# Minibinder variants against a TetR family regulator

The target was a TetR family transcriptional regulator from Verrucomicrobiota.

Target sequence: MNKTQIKLIDAAEREFAEHGFHGASIRDITSRAGANIAAVNYHFGSKETLFIEMVRRRVEPINAIRFSRLDKALAESGGAPLEIREIVDILVRPMVEAYLQQKQDNDSGNKYFLRAMGRGMAEETQFMSALHQDILAELIKRFRFELSRSLADIPSHMIQLCFAYLGSTLSGVMLRKRRDDNDTSSIEFMDADHLVNFLTGGLQAVVSEHRNTVPQNSENAP

Starting binder sequence: MTLEELMAAAGAEILRRGAHAFTEEAKDRLAERAAERIREVYRGAKTKEETDDAVLFLGFLFFQLYIFYELSDPQFERIQEGRKEILRQK

The predicted pose of the binder on its target:
Amino acid sequence: MNKTQIKLIDAAEREFAEHGFHGASIRDITSRAGANIAAVNYHFGSKETLFIEMVRRRVEPINAIRFSRLDKALAESGGAPLEIREIVDILVRPMVEAYLQQKQDNDSGNKYFLRAMGRGMAEETQFMSALHQDILAELIKRFRFELSRSLADIPSHMIQLCFAYLGSTLSGVMLRKRRDDNDTSSIEFMDADHLVNFLTGGLQAVVSEHRNTVPQNSENAP
Amino acid sequence: MTLEELMAAAGAEILRRGAHAFTEEAKDRLAERAAERIREVYRGAKTKEETDDAVLFLGFLFFQLYIFYELSDPQFERIQEGRKEILRQK
């Protein structure tokens, strides 16, 4: 992205957070960015595309690292199924790393992103569909597939449940608000080792419970 | 109930029901119950700050329902209708 596109996305994040998707005008976005009134149409085509590119800028670099680590792990395994812990680590750790890097760089733009995203998604159903199709579908497809390979004896609806727990927990960690004004009293929820351990253990427990309820041929049991 | 309690209750129920919503019929019931919880959350938001918090929370809850529990567009729109109704009254 060139400098003008970055300024437009930064301005859009703030305007969408402040006014919502429909309340944010192209004029206000271009004025905040110090850009020509025609710049949004020229660079993005529409306010709708600008919103999706705002989300892509924050999410796609994380997913690129996830795909790179997944490809490496599969090459190292010779294509064999990965362990649950490894799948969870590849999903979780890049997200935590990105969060910590943003804090280290004092990236102030991120403070508007979550509000802008949440407000836009609440305003328009088609943003959910576009976000899924354009940004998230491949991630979901590949990680559900690898989880299903790791758990070949587990029915697809249980794999969906496991993946839903992963997504729900990560979303919850991202949305967690501090409960007081003193930064030194805050519990740090963005710890990759803790999240990986918790999610791996939880998934293994759900799988173990399911396996314990599946009938087995008792004549061959030990 | 505080807004935080309403949001926590909504989140917990949606996750529990979504975990077992594998048929279109179960997803329809999930959508209906989610719409009811949305009304409670928005009704519990008394200030502008609380309304903004509710909007943020519900935006991500809708994301989870649509993406991870695979609600259809009509099922998701039913949930949104509950939100629109309450916001018009505010």

All structures and binding outcomes described here were computed, not measured.

## 1. D73L

Here is what D73L did to this binder: it lowered predicted affinity. Binder D73, in helix 4, had no stable contact with the target, and the leucine variant could not be placed reliably. The contacts did not explain the loss. The starting design remained the incumbent.

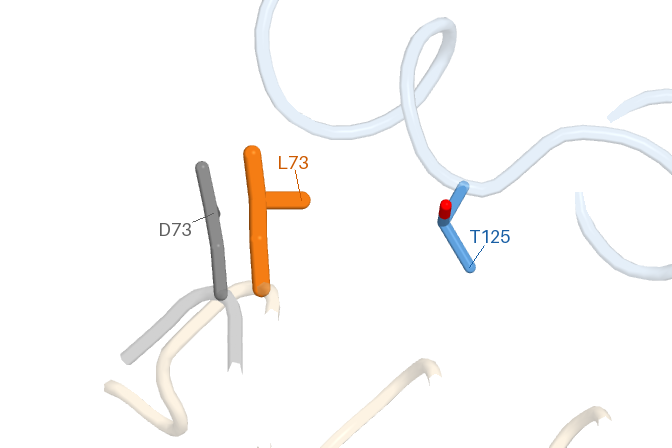
D73L near target T125, with the old side chain in gray, the new one in orange and the target residue in blue. In every panel, a dashed line is a polar contact in that particular model; a bond that most other predictions lack is treated as absent in the text.

## 2. F22L, F63M and I67N

The computed consequence of F22L, F63M and I67N was a loss in binding. Binder F22, in a loop, had rested against target H157. In helix 3, F63 had contacted target M121, M128, L131 and L136, and I67 had met target H132. The variant had no dependable binding geometry and was dropped. Poorer hydrophobic packing was a plausible cause, though no single change could be blamed.

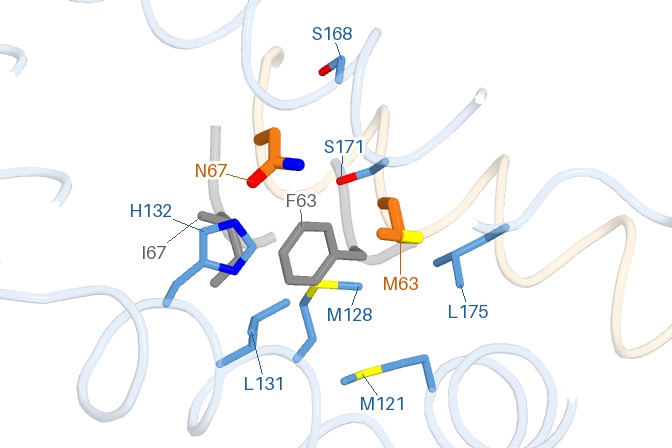
F63M and I67N, with target residues including M121, M128, L131 and H132.

## 3. I67V

Introduced into this binder, I67V was about neutral for predicted binding. Valine, one carbon smaller, still reached target H132, while binder L15 shifted from target S168 to Y165. A smaller branched hydrophobic side chain appeared sufficient but offered no advantage, and I67 stayed.

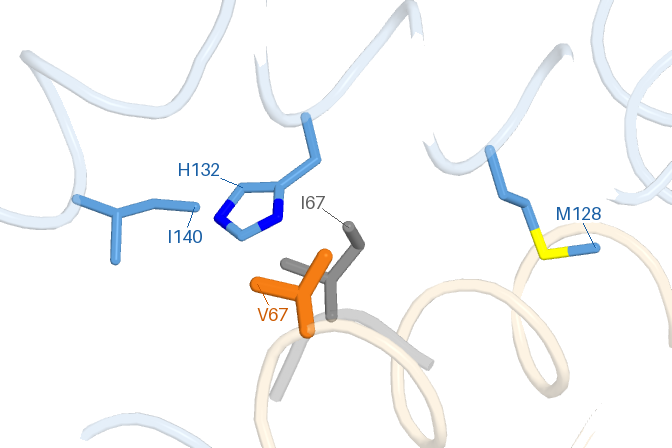
I67V beside target M128, H132 and I140.

## 4. I67F, E70G and L71F

Together, I67F, E70G and L71F made the binder's modelled binding worse. Binder I67 had lain against target H132. In the following loop, E70 had formed a salt bridge with target R144, and L71 had no consistent partner. No reliable complex emerged, and the incumbent stood. Crowding, a lost charge pair or a looser loop could each have contributed.

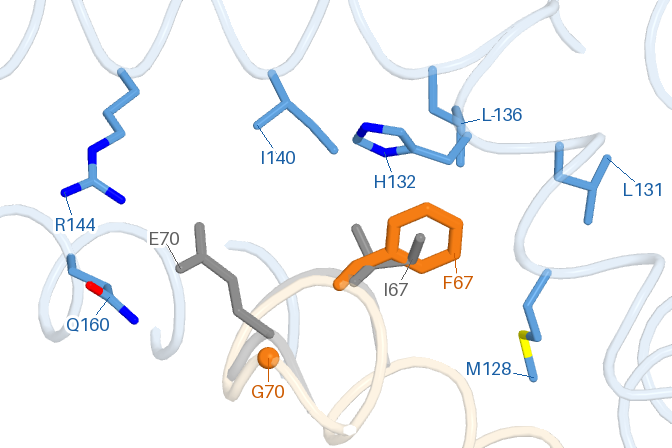
I67F and E70G, with target residues including H132, L136, I140 and R144.

## 5. D53L

Built from the incumbent, the D53L variant was predicted to be the weaker binder. Binder D53, in helix 3, had formed a salt bridge with target K177, which leucine cannot do. The variant's placement was uncertain, but the loss suggested that a negative charge suited this spot. D53 was kept.

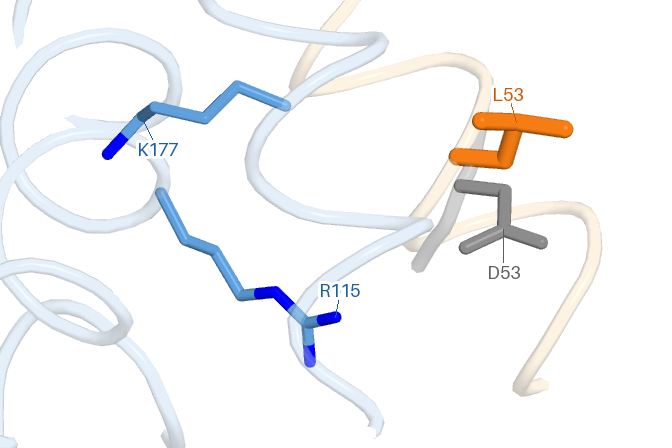
D53L beside target R115 and K177.

## 6. E70Q

E70Q in the binder weakened computed binding and was set aside. Glutamine is about the size of glutamate but lacks the charge that had paired with target R144. Although the variant gave no trustworthy structure, this close substitution implied that the charge itself mattered.

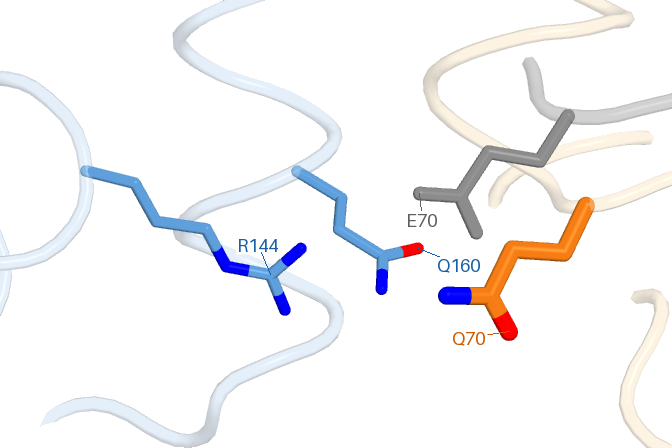
E70Q beside target R144 and Q160.

## 7. Q64D

What Q64D did was raise predicted affinity. Binder Q64, in helix 3, had packed against target S168 and hydrogen-bonded to it. Aspartate kept both interactions and added a hydrogen bond to target S171, so a short carboxylate seemed well placed to accept bonds from these serine hydroxyls. Nearby, binder F60 gained contact with target G118 and M121, and binder F63 traded target L131 for M117. This variant became the incumbent.

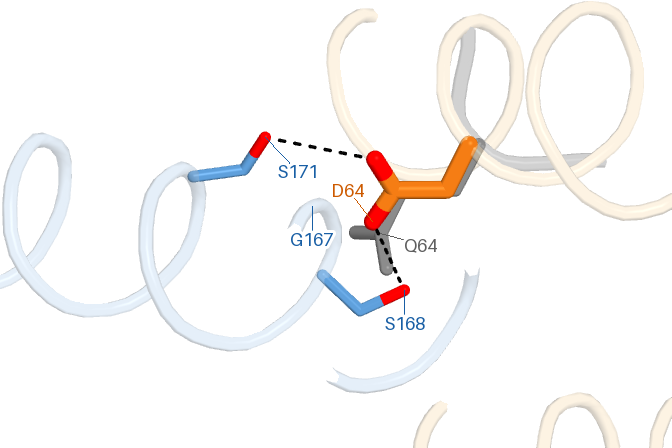
Q64D beside target G167, S168 and S171.

## 8. D64L

For complex formation, the predicted consequence of D64L was a loss. A leucine side chain cannot make the hydrogen bonds that binder D64 had made to target S168 and S171, and the variant found no convincing position on the target. The serines probably needed a polar partner, and D64 stayed.

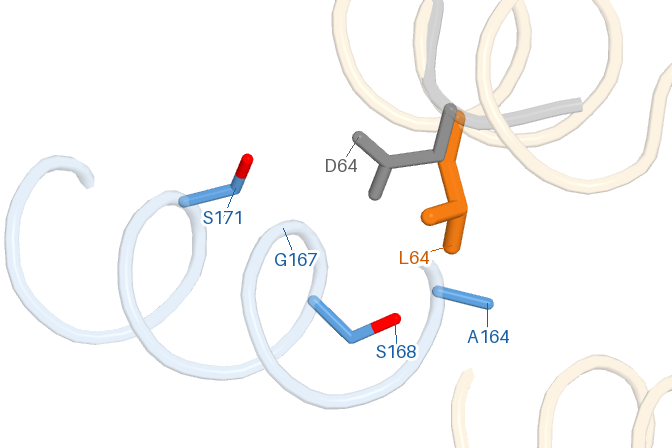
D64L beside target A164, G167, S168 and S171.

## 9. F22H, A35R and E70G

Introduced together, F22H, A35R and E70G were a setback for modelled binding. Binder H22 only grazed target H157, where phenylalanine had packed, and G70 lost the salt bridge to target R144. Position 35, in helix 2, had no lasting target contact before or after. Binder Y69 gained a hydrogen bond to target S168, but this apparently did not compensate. The result agreed with E70Q without isolating a cause, and none of these changes was kept.

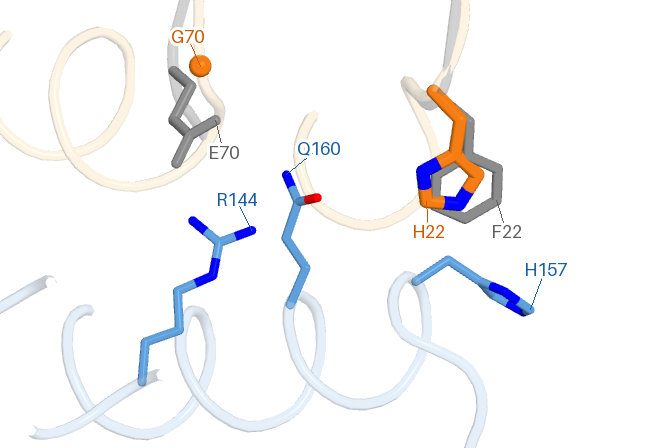
F22H and E70G with target R144, H157 and Q160.

## 10. G59Y

G59Y was predicted to make the design bind far worse. Binder G59, in helix 3, had lightly brushed target G118, M121, A122 and M128. With tyrosine, the complex could not be modelled with confidence. The surfaces probably came too close here to admit a large ring, and glycine was retained.

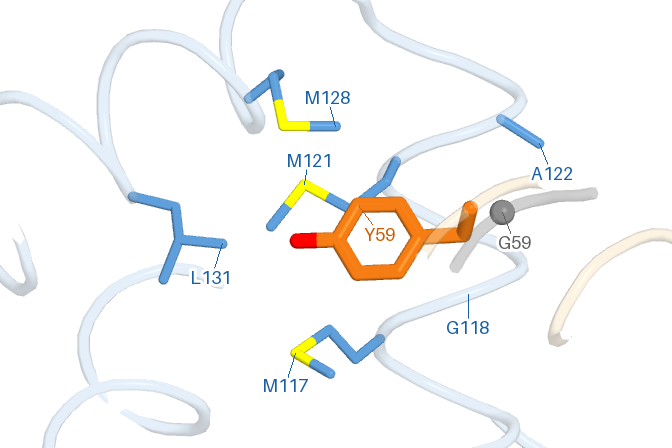
G59Y among target residues including G118, M121, A122 and M128.

## 11. Y66I

The Y66I variant, made from the incumbent, was computed to be much the weaker binder. Binder Y66, in helix 3, had lain across target M128 and S129, whereas the isoleucine variant had no well-defined binding mode. A shorter, branched side chain probably could not cover the same surface as the flat ring. Y66 stayed.

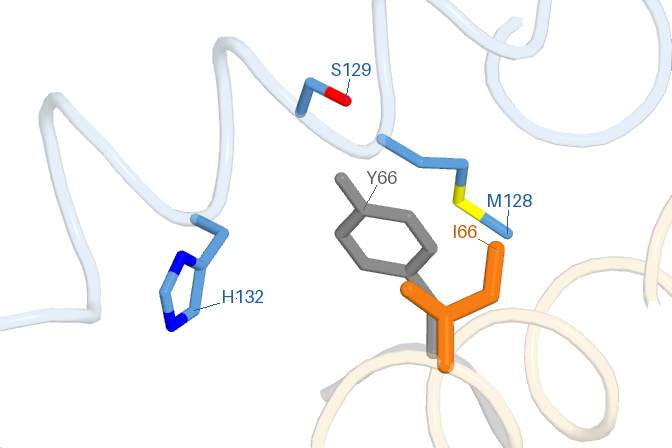
Y66I beside target M128, S129 and H132.

## 12. F60V

F60V in the binder's helix 3 weakened predicted binding. Phenylalanine had spanned target M117, G118, M121 and L175, but valine reached only L175. Binder F63 also lost touch with target M117. This largely nonpolar patch appeared to need a large side chain to fill it, and the incumbent kept F60.

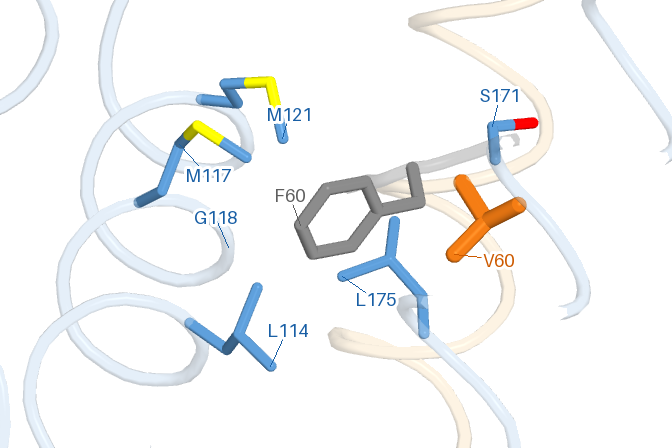
F60V among target residues including M117, G118, M121 and L175.

## 13. V55D

Here is what V55D did: it greatly raised predicted affinity. Binder V55, in helix 3, had leaned on target R119, and aspartate contacted both R119 and A122. Binder D52 gained packing and a salt bridge with target R119, and binder D53 gained a salt bridge with target R115.

A more acidic patch facing these arginines seemed to outweigh the costs. D55 sat near the like charge of target E123, and hydrogen bonds were lost from binder E77 to target T125 and from binder R83 to the backbone of target A122. V55D joined Q64D in the incumbent.

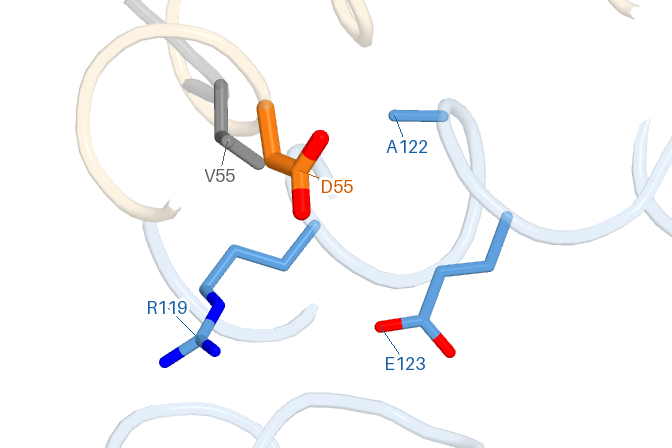
V55D beside target R119, A122 and E123.

## 14. D55N

The modelled consequence of D55N was a loss in binding. Asparagine still contacted target R119 and A122, and it removed the like-charge pairing with target E123. Binder F22 gained contact with target Q160, but binder Q80 lost a hydrogen bond to the backbone of target M121, and binder R83 no longer rested on E123. Because the two side chains are so similar in shape, the charge near R119 appeared to be worth more than the repulsion cost. D55 stayed.

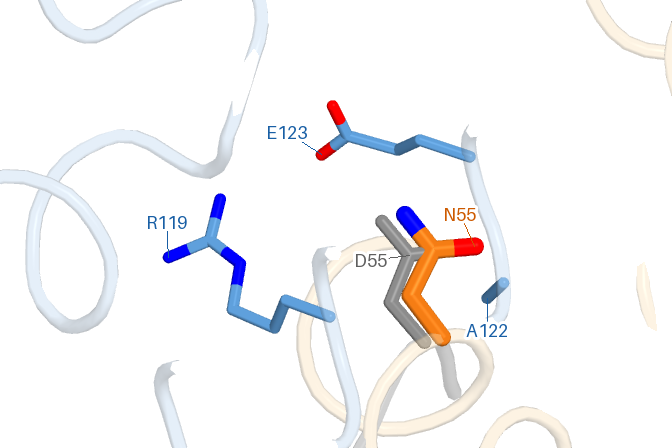
D55N beside target R119, A122 and E123.

## 15. D55Q, Y66T and Q80N

Introduced into the incumbent, D55Q, Y66T and Q80N were a large setback for predicted binding. Binder D55 had contacted target R119 and A122, and Y66 had covered target M128 and S129. Binder Q80, in helix 4, had hydrogen-bonded to target T125 and the M121 backbone. The variant could not be positioned reliably and was dropped. It removed a charge, removed a ring and shortened an amide side chain at once, so the effects could not be separated.

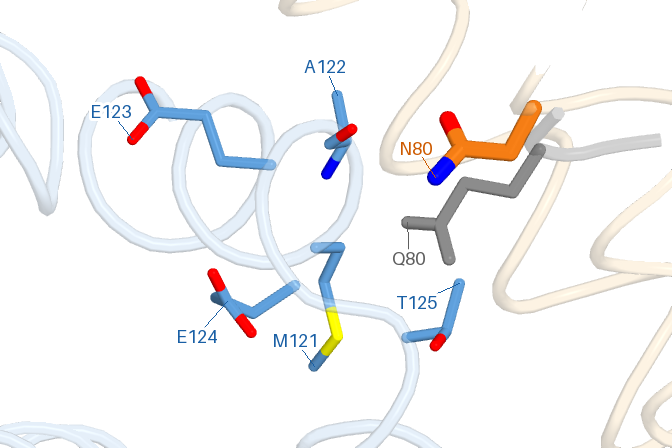
Q80N beside target M121, A122, E123, E124 and T125.

## 16. L56V

L56V made the design bind better in the prediction. Binder L56, in helix 3, had contacted target R115 and L175, whereas valine lay against R115 and R119. Binder F63 lost its contact with target M128. The smaller side chain may have fitted better beside the arginines, though the contacts did not clearly explain the gain. L56V was carried forward with Q64D and V55D.

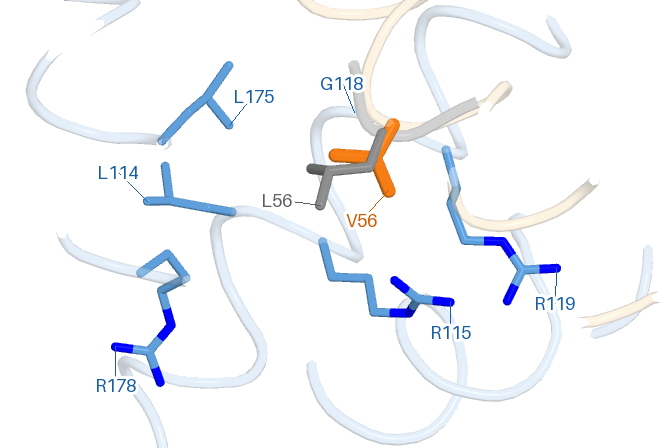
L56V among target residues including R115, R119 and L175.

## 17. G18A, D73L and F76L

The variant with G18A, D73L and F76L was predicted to bind more strongly than the incumbent and replaced it. Binder position 18, in helix 1, had no stable target contact either way, although alanine generally favors a helix more than glycine does. In helix 4, L73 lightly touched target T125, Q126, M128 and S129, where aspartate had no regular partner. Binder L76 kept the contact F76 had made with target T125 but not the one with M128.

Elsewhere, binder D52 gained a salt bridge with target R115, and binder F62 and Y66 reached target T125 and H132, respectively. Binder V56 lost contact with target R119, as did binder R83 with target E123. No single change could be credited. D73L alone had lowered the starting design's predicted affinity, so either its effect depended on its surroundings or the other changes outweighed it.

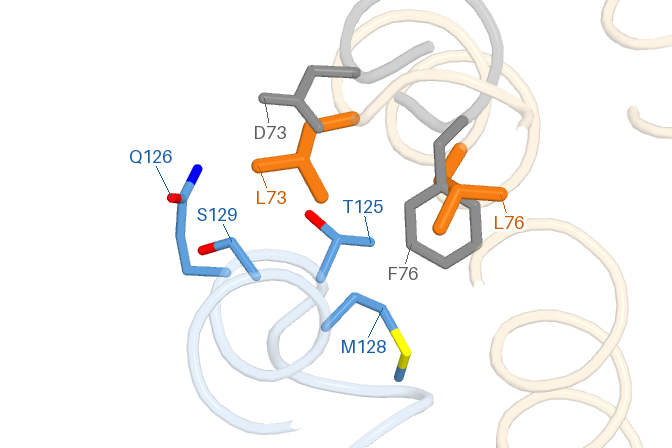
F76L and D73L with target T125, Q126, M128 and S129.

## The best design

The best design carried G18A, V55D, L56V, Q64D, D73L and F76L. It was predicted to bind far better than the start, with a confidently modelled interface.

Final binder sequence: MTLEELMAAAGAEILRRAAHAFTEEAKDRLAERAAERIREVYRGAKTKEETDDADVFLGFLFFDLYIFYELSLPQLERIQEGRKEILRQK

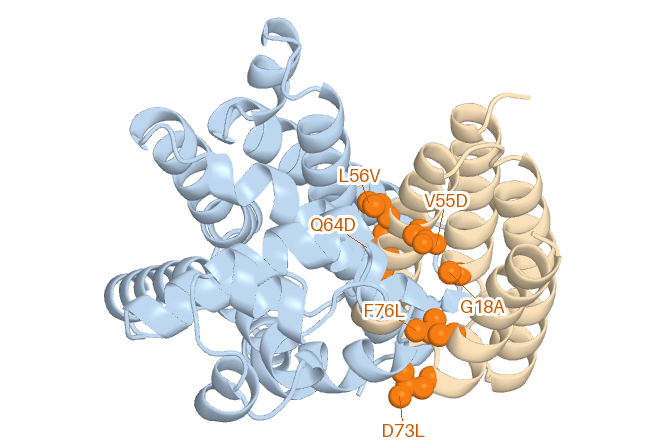
The whole final complex, with the target in pale blue, the binder in pale orange and side chains that differ from the start as orange spheres.

## What the predictions favored

Binder helix 3 carried most of the interface. At its beginning, the predictions favored acidic D52, D53 and D55 facing target R115 and R119, with a compact valine at position 56. Further along, they favored glycine over a bulky ring at 59, and a large hydrophobic side chain at 60 against target M117, G118, M121 and L175. Binder F63 and F68 added packing, though neither was tested alone.

Binder position 64 did best with a short hydrogen-bond acceptor, aspartate, beside target S168 and S171. Position 66 favored tyrosine against target M128, S129 and H132, while 67 accepted isoleucine or valine. Just beyond the helix, a negative charge at 70 suited target R144. Helix 4 added contacts around target T125, where binder L73 and L76 were supported only in combination with A18.

The changes to avoid, by these predictions, were removing the charge at binder positions 53, 55 or 70, adding bulk at 59, replacing the rings at 60 or 66 with smaller branched side chains, and putting a nonpolar residue at 64.